How can a small protein hold on to a mostly helical surface where arginines, glutamates and glutamines surround a few nonpolar side chains? Burying nonpolar atoms is favorable, but charged groups give up water reluctantly unless they find partners. That is the problem at this site on an Abi family protein from Actinomycetes.

Target sequence: MANESNEVNLDDLVPLLSSERLRPYRDSTQNLLGAIKLYEWNTSVSGAMYEVLAGLEVILRNALVSQLENWHGQRAGAWYRDPRRVLAPERHIQIVQARERVRQLGRDETPGRVVAELSFGFWRYLLTKRYESSLWTHHLRHAFPHLQPQSRARVEKRIRHLNRLRNRVAHHEPIHNRDLNRDHQDIITLIGWISPDAARWVGEQSRMPALLAARPLPS

Starting binder, a three-helix minibinder of 64 residues: MTREELVDEIIDVVKDFSAKELFDLLKFVLKYMDNSDDEEDIAFYKEIFSKLDKLYDKKEKEED

Co-folded model of the target and the binder:
């Protein structure tokens, strides 16, 4: 900040970022400065996308949990104990791992604490065809009251796509070549199937529109 | 509830599975373990795997 020149010292920066991390951006631009600018932009949109995906994850999880509680009904214990063994054994392993994490933290087990330890992938699996007759038809579809038609496949397709996007963001993989505006709209649409008010709230908080408008031009 | 009791719940869920079903589940556990960097999670998955593998061996011999 003492130097009023805006020149970035690229020779110092490139070794710290590794050539493999810069390669996707160098492949997309005409020069190193352009590659650095696109890398910086990709970092910013990745952060913004993660924020919107985190909002979706919380909203989706809570909507599904409400329906799982209805499915469980008056039976003793929490829904995830699944005394009728409706959930596949892989889901039981994920649940038991979540419960072990709560135990390791020294906390009393509550449904909220266990649910908080279940991954996005757990919720995606509950929306697969495996659970169409057992969970979707009479219970989980009610998590999406504004979806018309209430097709499990439409929800699953978007969730699978967004799970892959979430994984790329979490692993610091490039997303700059994706149709990010469509990705963002898919998230907002999915939230809107749960609650139009939630979709409006998440959309208003999202940094994605401004960042997409600021995409660096090819040099 | 103890760690061992949580592991035993999984065994109860799958006690009547065929050798093929147990083999598919062992593959799932290995994949989960390979994707984890948390030593406590890995140790927990190893304990589950060990008990599932014993059950698999038993079922495989019975199905011969």
């Amino acid at each position: 900040m003492a130097n009023e020149s805006n020149e970035v010292n690229l020779d110092d920066l490139v070794p710290l970022l590794s050539s493999e991390r810069l390669r996707p951006y160098r492949d997309s631009t005409q020069n190193l400065l352009g590659a650095i600018k696109l890398y910086e932009w990709n970092t910013s949109v990745s952060g913004a996308m993660y924020e919107v995906l985190a909002g979706l994850e919380v909203i989706l999880r809570n909507a599904l949990v409400s329906q799982l509680e209805n499915w469980h009904g008056q039976r003793a214990g929490a829904w995830y104990r699944d005394p009728r063994r409706v959930l596949a054994p892989e889901r039981h392993i994920q649940i038991v791992q979540a419960r072990e994490r709560v135990r390791q933290l020294g906390r009393d087990e509550t449904p909220g604490r266990v649910v908080a330890e279940l991954s996005f992938g757990f919720w995606r699996y509950l929306l697969t065809k495996r659970y169409e007759s057992s969970l979707w038809t009479h219970h989980l579809r009610h998590a999406f009251p504004h979806l018309q038609p209430q097709s499990r496949a439409r929800v699953e397709k978007r969730i699978r796509h967004l799970n892959r996007l979430r994984n790329r963001v979490a692993h610091h993989e490039p997303i700059h070549n994706r149709d990010l505006n469509r990705d963002h709209q898919d998230i907002i649409t999915l939230i809107g199937w749960i609650s139009p008010d939630a979709a409006r709230w998440v959309g208003e908080q999202s940094r994605m529109p401004a960042l997409l408008a600021a995409r660096p031009l090819p040099s | 509830m103890t760690r061992e009791e949580l592991v035993d719940e999984i065994i109860d869920v799958v006690k009547d599975f065929s050798a093929k079903e147990l083999f598919d589940l062992l593959k799932f556990v290995l994949k989960y373990m390979d994707n984890s960097d948390d030593e406590e999670d890995i140790a927990f998955y190893k304990e589950i795997f060990s008990k599932l593998d014993k059950l698999y061996d038993k079922k495989e011999k019975e199905e011969d």

All structures here, and all verdicts on whether binding rises, falls or holds steady, come from computation rather than measurement. Each candidate is built on the current lead, the best design so far, and compared with it. Substitutions always refer to the binder.

## Candidate 1

Problem. What follows from R3M, F28Y and E40N, one in each helix?

Solution. Predicted affinity decreases sharply, and the substitutions are dropped. In the current lead, R3 forms a salt bridge with target E100, F28 lies against target E90 and I93, and E40 meets target Q104. The candidate has no reliable modelled pose. A lost charge pair or a poorly accommodated hydroxyl could be responsible, but the effects cannot be separated.

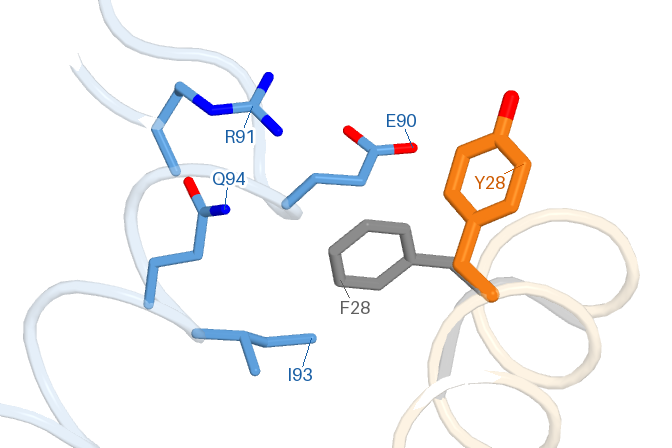
F28Y near target E90, I93 and Q94, with the old side chain gray, the new one orange and target residues blue. In every panel, a dashed line is a polar contact in that particular model; the text counts only contacts that most of the models share.

## Candidate 2

Problem. What does F44D, in helix 3, do alone?

Solution. It causes a large decrease in predicted affinity and is discarded. F44 covers target V96, Q97 and E100; with aspartate, the binder cannot be placed confidently. The likely cost is twofold: a broad nonpolar face disappears, and a negative charge arrives near E100.

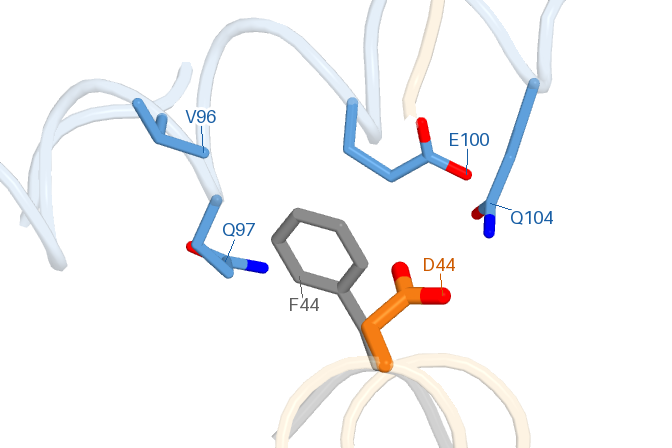
F44D with target V96, Q97 and E100.

## Candidate 3

Problem. How do M1Q and R3Y near the N-terminus fare alongside L25Y in helix 2?

Solution. Predicted affinity decreases, so the current lead stays. M1 only grazes target R99 and R103, R3 pairs with target E100, and L25 rests on target P89, E90 and I93. The new pose is uncertain. Tyrosine may be too bulky for the leucine's place, though it is not tested alone.

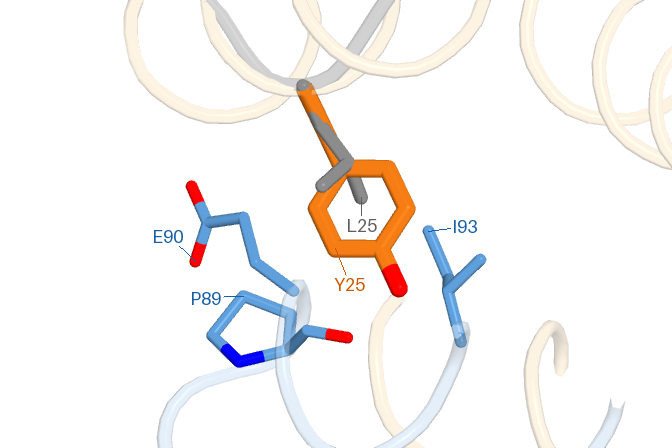
L25Y with target P89, E90 and I93.

## Candidate 4

Problem. What is the effect of R3H, L6R and V14A, all in helix 1?

Solution. The set is rejected, with a steep decrease in predicted affinity. Besides R3's salt bridge, the original residues supply L6's packing on target R99 and E100 and V14's slight contact with target P89. No dependable pose remains. Arginine at position 6 would put positive charge beside R99, one plausible contributor.

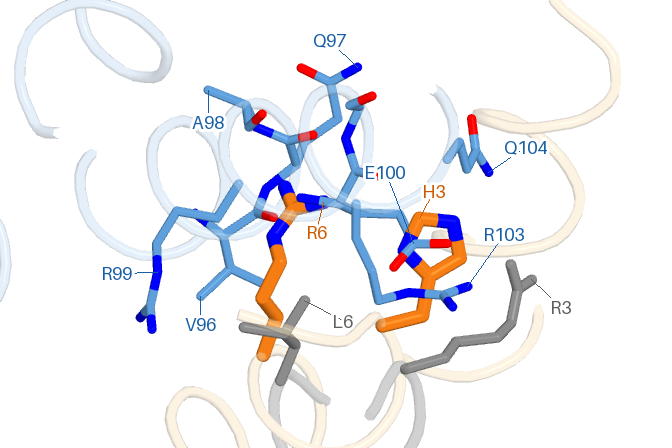
L6R and R3H near target R99, E100 and R103.

## Candidate 5

Problem. What happens with R3Q and L6N in helix 1, plus F44A?

Solution. Predicted affinity decreases greatly, and none is kept. R3, L6 and F44 all contact target E100, while the position of their replacements is unresolved. Shortening both nonpolar side chains probably uncovers the target's helix from V96 to E100.

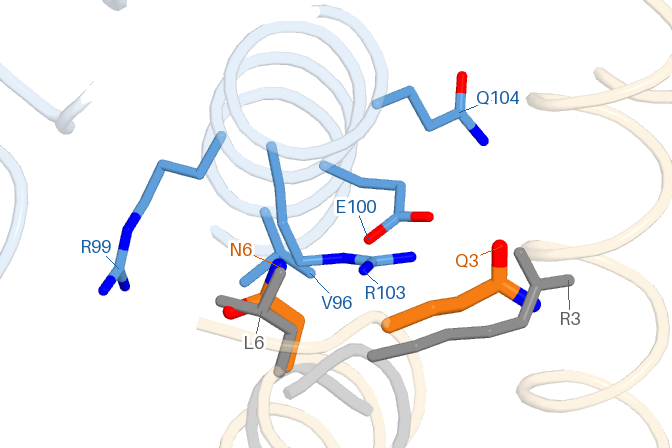
L6N and R3Q near target V96, R99 and E100.

## Candidate 6

Problem. What comes of I10Y, F23K and I48L, one per helix?

Solution. Predicted affinity increases greatly, and all three pass into the new lead. I10 packs on target H92, I93 and V96; in a shifted pose, Y10 lies against H92 and V96. Position 48 trades a marginal contact with I93 for one with V96, and position 23 has no steady target contact either way.

Elsewhere, binder L6 gains target R103, and binder F17 gains target R85 and H92. The binder's R3 and D12 lose their salt bridges to E100 and R85, and its V13 leaves R85. Better packing may outweigh those exposed charge pairs, but no single substitution can claim the credit.

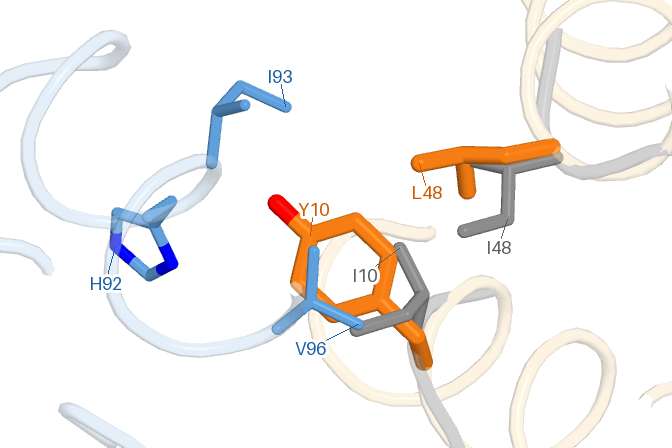
I10Y and I48L with target H92, I93 and V96.

## Candidate 7

Problem. How does L6K behave on its own?

Solution. A large decrease in predicted affinity rules it out. L6 now sits against target R99, E100 and R103, whereas the lysine variant finds no convincing pose. These charged residues have hydrocarbon stems that leucine can cover. Lysine could in principle pair with E100, but poorer packing and two nearby arginines probably count for more.

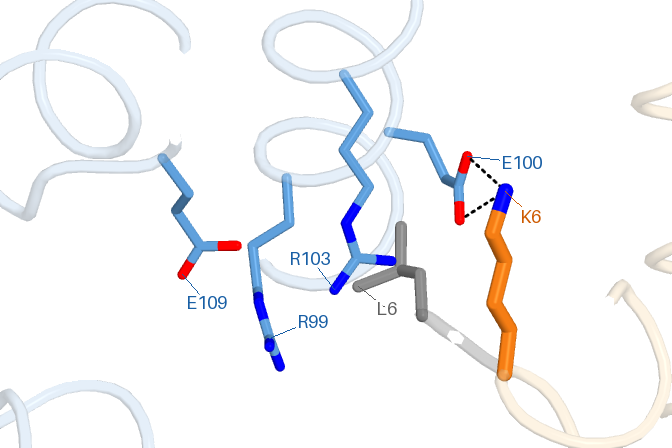
L6K with target R99, E100 and R103.

## Candidate 8

Problem. What results from L6R and F44Y together with the loop substitution D16E?

Solution. Predicted affinity again decreases steeply, leaving the current lead in place. L6 and F44 flank target E100, and D16 makes a backbone hydrogen bond to target R85. The new contacts cannot be established. By analogy with L6K, arginine may suffice to explain the loss, so this says little about tyrosine at position 44.

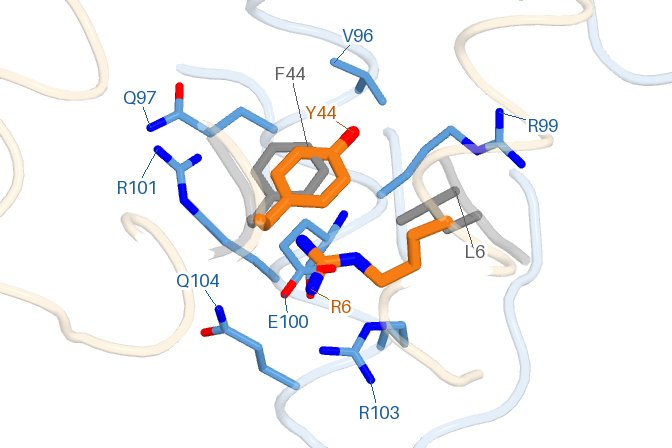
L6R and F44Y near target V96, R99, E100 and R103.

## Candidate 9

Problem. Where do L6W, E21I and Y45N, spread over the three helices, leave the design?

Solution. They leave it with much lower predicted affinity and are abandoned. The binder adopts a different pose: W6 packs on target R85, A88, P89 and H92 and hydrogen-bonds to the L87 backbone, far from leucine's former partners. I21 loses glutamate's salt bridge to target R85. Y45's packing and hydrogen bond with target Q97 give way to a hydrogen bond from N45 to R85. These new contacts apparently fail to replace the old arrangement.

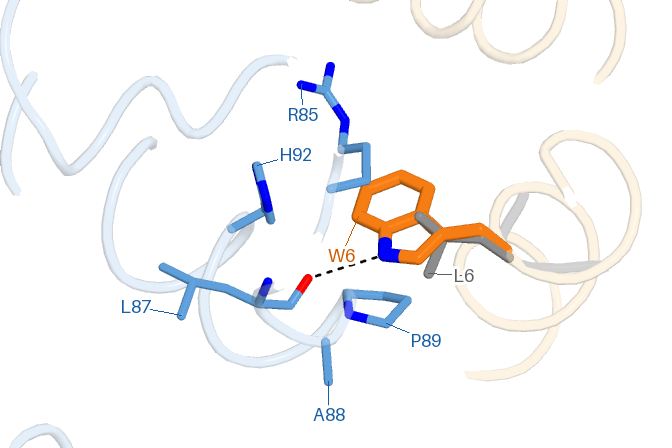
L6W with target R85, L87, P89 and H92.

## Candidate 10

Problem. What does reversing a helix 1 charge with E9R do?

Solution. Predicted affinity decreases sharply, so E9 stays. The glutamate forms salt bridges with target R81 and R99, and the arginine variant has no trustworthy pose. The simplest inference is that attraction has become repulsion.

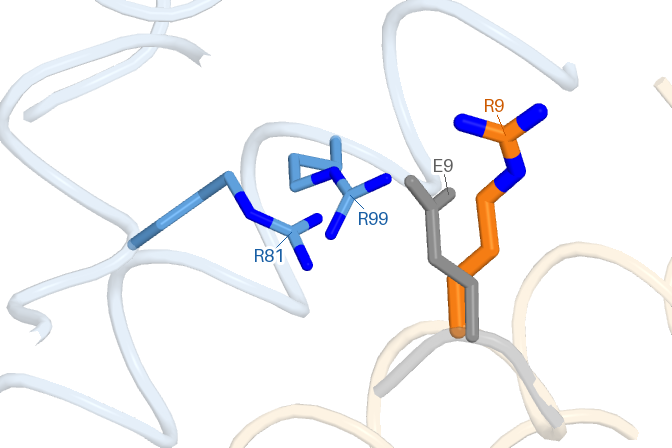
E9R with target R81 and R99.

## Candidate 11

Problem. How do K31N and Y32N in helix 2 combine with E40D in helix 3?

Solution. The result is a large decrease in predicted affinity, and the set is dropped. K31 pairs with target E90, while Y32 hydrogen-bonds to target E90 and Q94 and packs on both and on I93. Neither asparagine keeps a steady contact. Position 40 stays peripheral, near target Q104. Binder F17 gains target P89 as F28 loses it. Removing both polar partners of E90 may be the main cost, though neither is isolated.

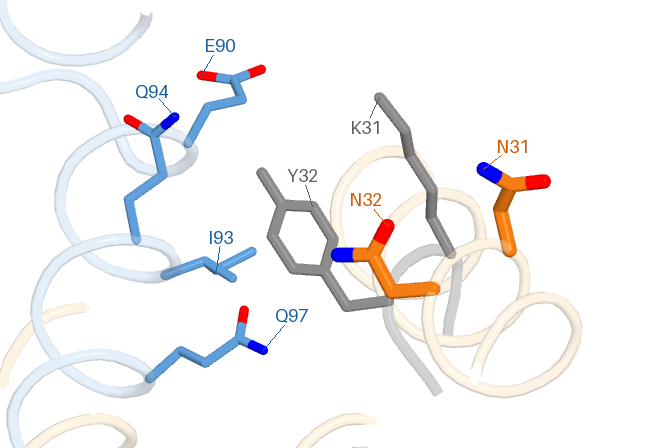
Y32N and K31N with target E90, I93 and Q94.

## Candidate 12

Problem. What is expected of V13P in helix 1 with F28W and F44L?

Solution. Predicted affinity decreases greatly, and the current lead is retained. In a different pose, position 13 moves from target R81 to I93 and Q97. W28 leaves phenylalanine's patch on target P89, E90 and I93 for R85, P89 and H92, with a hydrogen bond to the L87 backbone. L44 only brushes E90, having left V96, Q97 and E100. Proline may distort the helix, and the resized side chains may spoil the original fit.

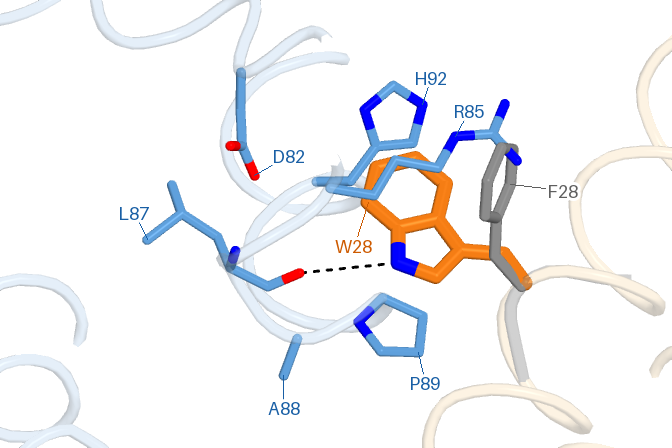
F28W with target R85, L87, P89 and H92.

## Candidate 13

Problem. What follows from F17R in the loop with E21D and F28E in helix 2?

Solution. This combination is discarded after a large decrease in predicted affinity. F17 packs on target R85 and H92, E21 pairs with R85, and F28 covers target P89, E90 and I93. No pose is well supported afterward. Both rings become charges that match a target neighbor, R85 or E90, plausibly adding repulsion to lost packing.

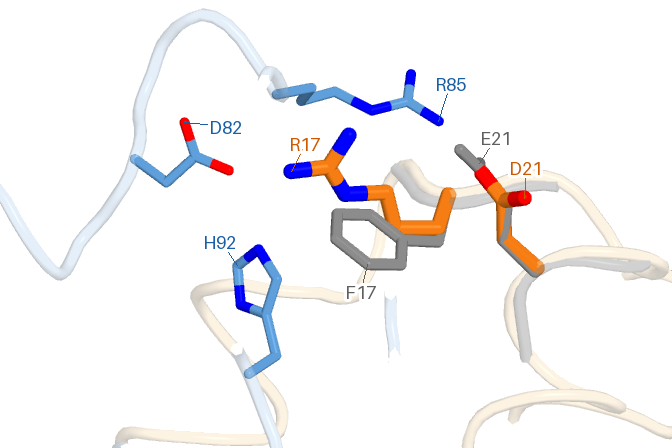
F17R and E21D with target D82, R85 and H92.

## Candidate 14

Problem. What does V13M achieve alone?

Solution. Predicted affinity increases, and this becomes the current lead. Methionine packs on target R81 as valine does, and binder Y10 gains a hydrogen bond to target H92. The longer, flexible side chain may fit the arginine's stem better and help the nearby tyrosine settle. Methionine also suits helices better than valine.

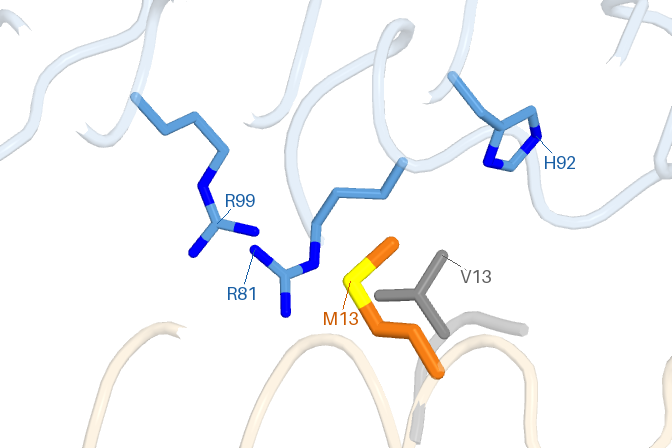
V13M with target R81, H92 and R99.

## Candidate 15

Problem. How do K20E, L26M and V29A in helix 2 affect the design?

Solution. Predicted affinity is essentially unchanged, and they are not adopted. Positions 20 and 26 have no steady target contact before or after. V29's packing on target I93 dwindles to a light touch with alanine, suggesting that this contact is secondary.

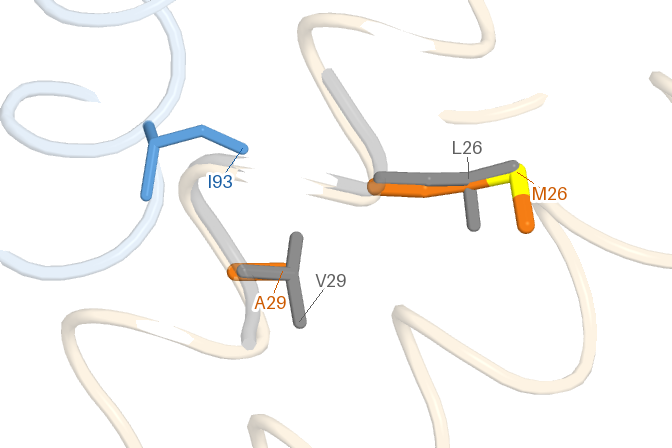
V29A and L26M, with target I93.

## Candidate 16

Problem. What does adding a carbon through V7I in helix 1 do?

Solution. Predicted affinity holds steady, so V7 remains. Neither side chain consistently reaches the target. Binder R3 regains its salt bridge to target E100 without evident benefit, which suggests that this pair contributes little.

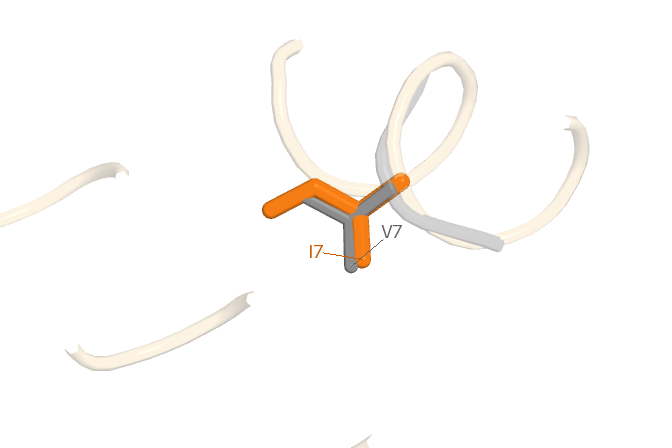
V7I, with no target residue close enough to draw.

## Candidate 17

Problem. What happens when R3M accompanies L25I and Y32Q?

Solution. There is little change in predicted affinity, and the current lead stands. M3 packs on target E100 and removes a positive charge near target R103. I25 keeps target P89 but loses I93, and Q32 retains none of tyrosine's contacts. As the pose shifts, binder Y10 exchanges its hydrogen bond to target H92 for one to the P89 backbone and packs on H92 and I93. Binder L6 and M13 lose target R103 and R81, respectively.

Gains may offset losses. Evidently neither R3 nor Y32 is indispensable here, which cautions against blaming their replacement alone for earlier decreases.

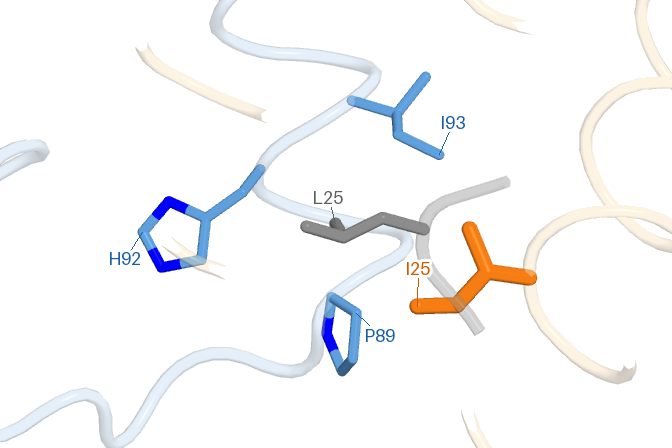
L25I with target P89, H92 and I93.

## Candidate 18

Problem. What does E39P do in helix 3?

Solution. Predicted affinity stays about the same, and E39 is kept. Neither residue contacts the target steadily. Proline is often tolerated near the start of a helix, which may explain why it causes no evident harm.

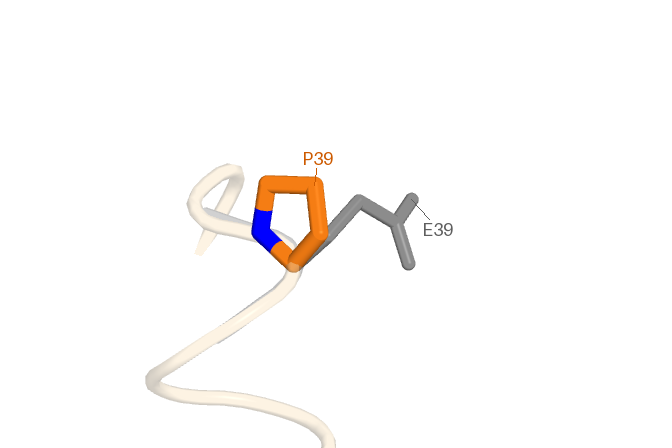
E39P, with no target residue within drawing range.

## What this target wants

The best design is candidate 14, carrying I10Y, V13M, F23K and I48L. Its modelled interface is confident, and its predicted affinity is far above that of the start.

Final sequence: MTREELVDEYIDMVKDFSAKELKDLLKFVLKYMDNSDDEEDIAFYKELFSKLDKLYDKKEKEED

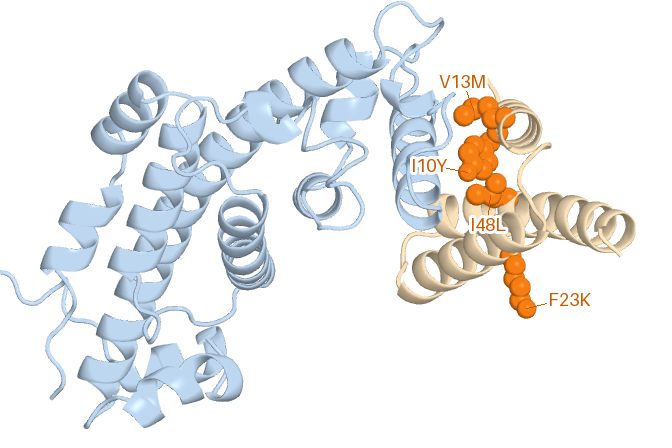
The final complex, with the target pale blue, the binder pale orange and side chains that differ from the start as orange spheres.

The predictions favor nonpolar cover along the target's helix. Single substitutions support leucine at binder position 6 against target R99, E100 and R103, phenylalanine at 44 over target V96, Q97 and E100, and methionine at 13 against target R81. With evidence only from combined changes, they also favor Y10 at target H92 and V96, F17 at R85 and H92, and L25 and F28 around P89 and I93.

Around that packing, the predictions favor complementary charges, most clearly binder E9 between target R81 and R99. Binder E21 and K31 pair with target R85 and E90, though neither is tested alone. Binder positions 3, 7, 20, 26, 29 and 39 look more forgiving, and Y32 can be replaced in at least one setting.

The changes to avoid, by these predictions, are positive charge at binder positions 6 and 9 and aspartate at 44. Tryptophan at 6 or 28 and proline at 13 also warrant caution, since each appears only in a combination that changes the pose and lowers predicted affinity.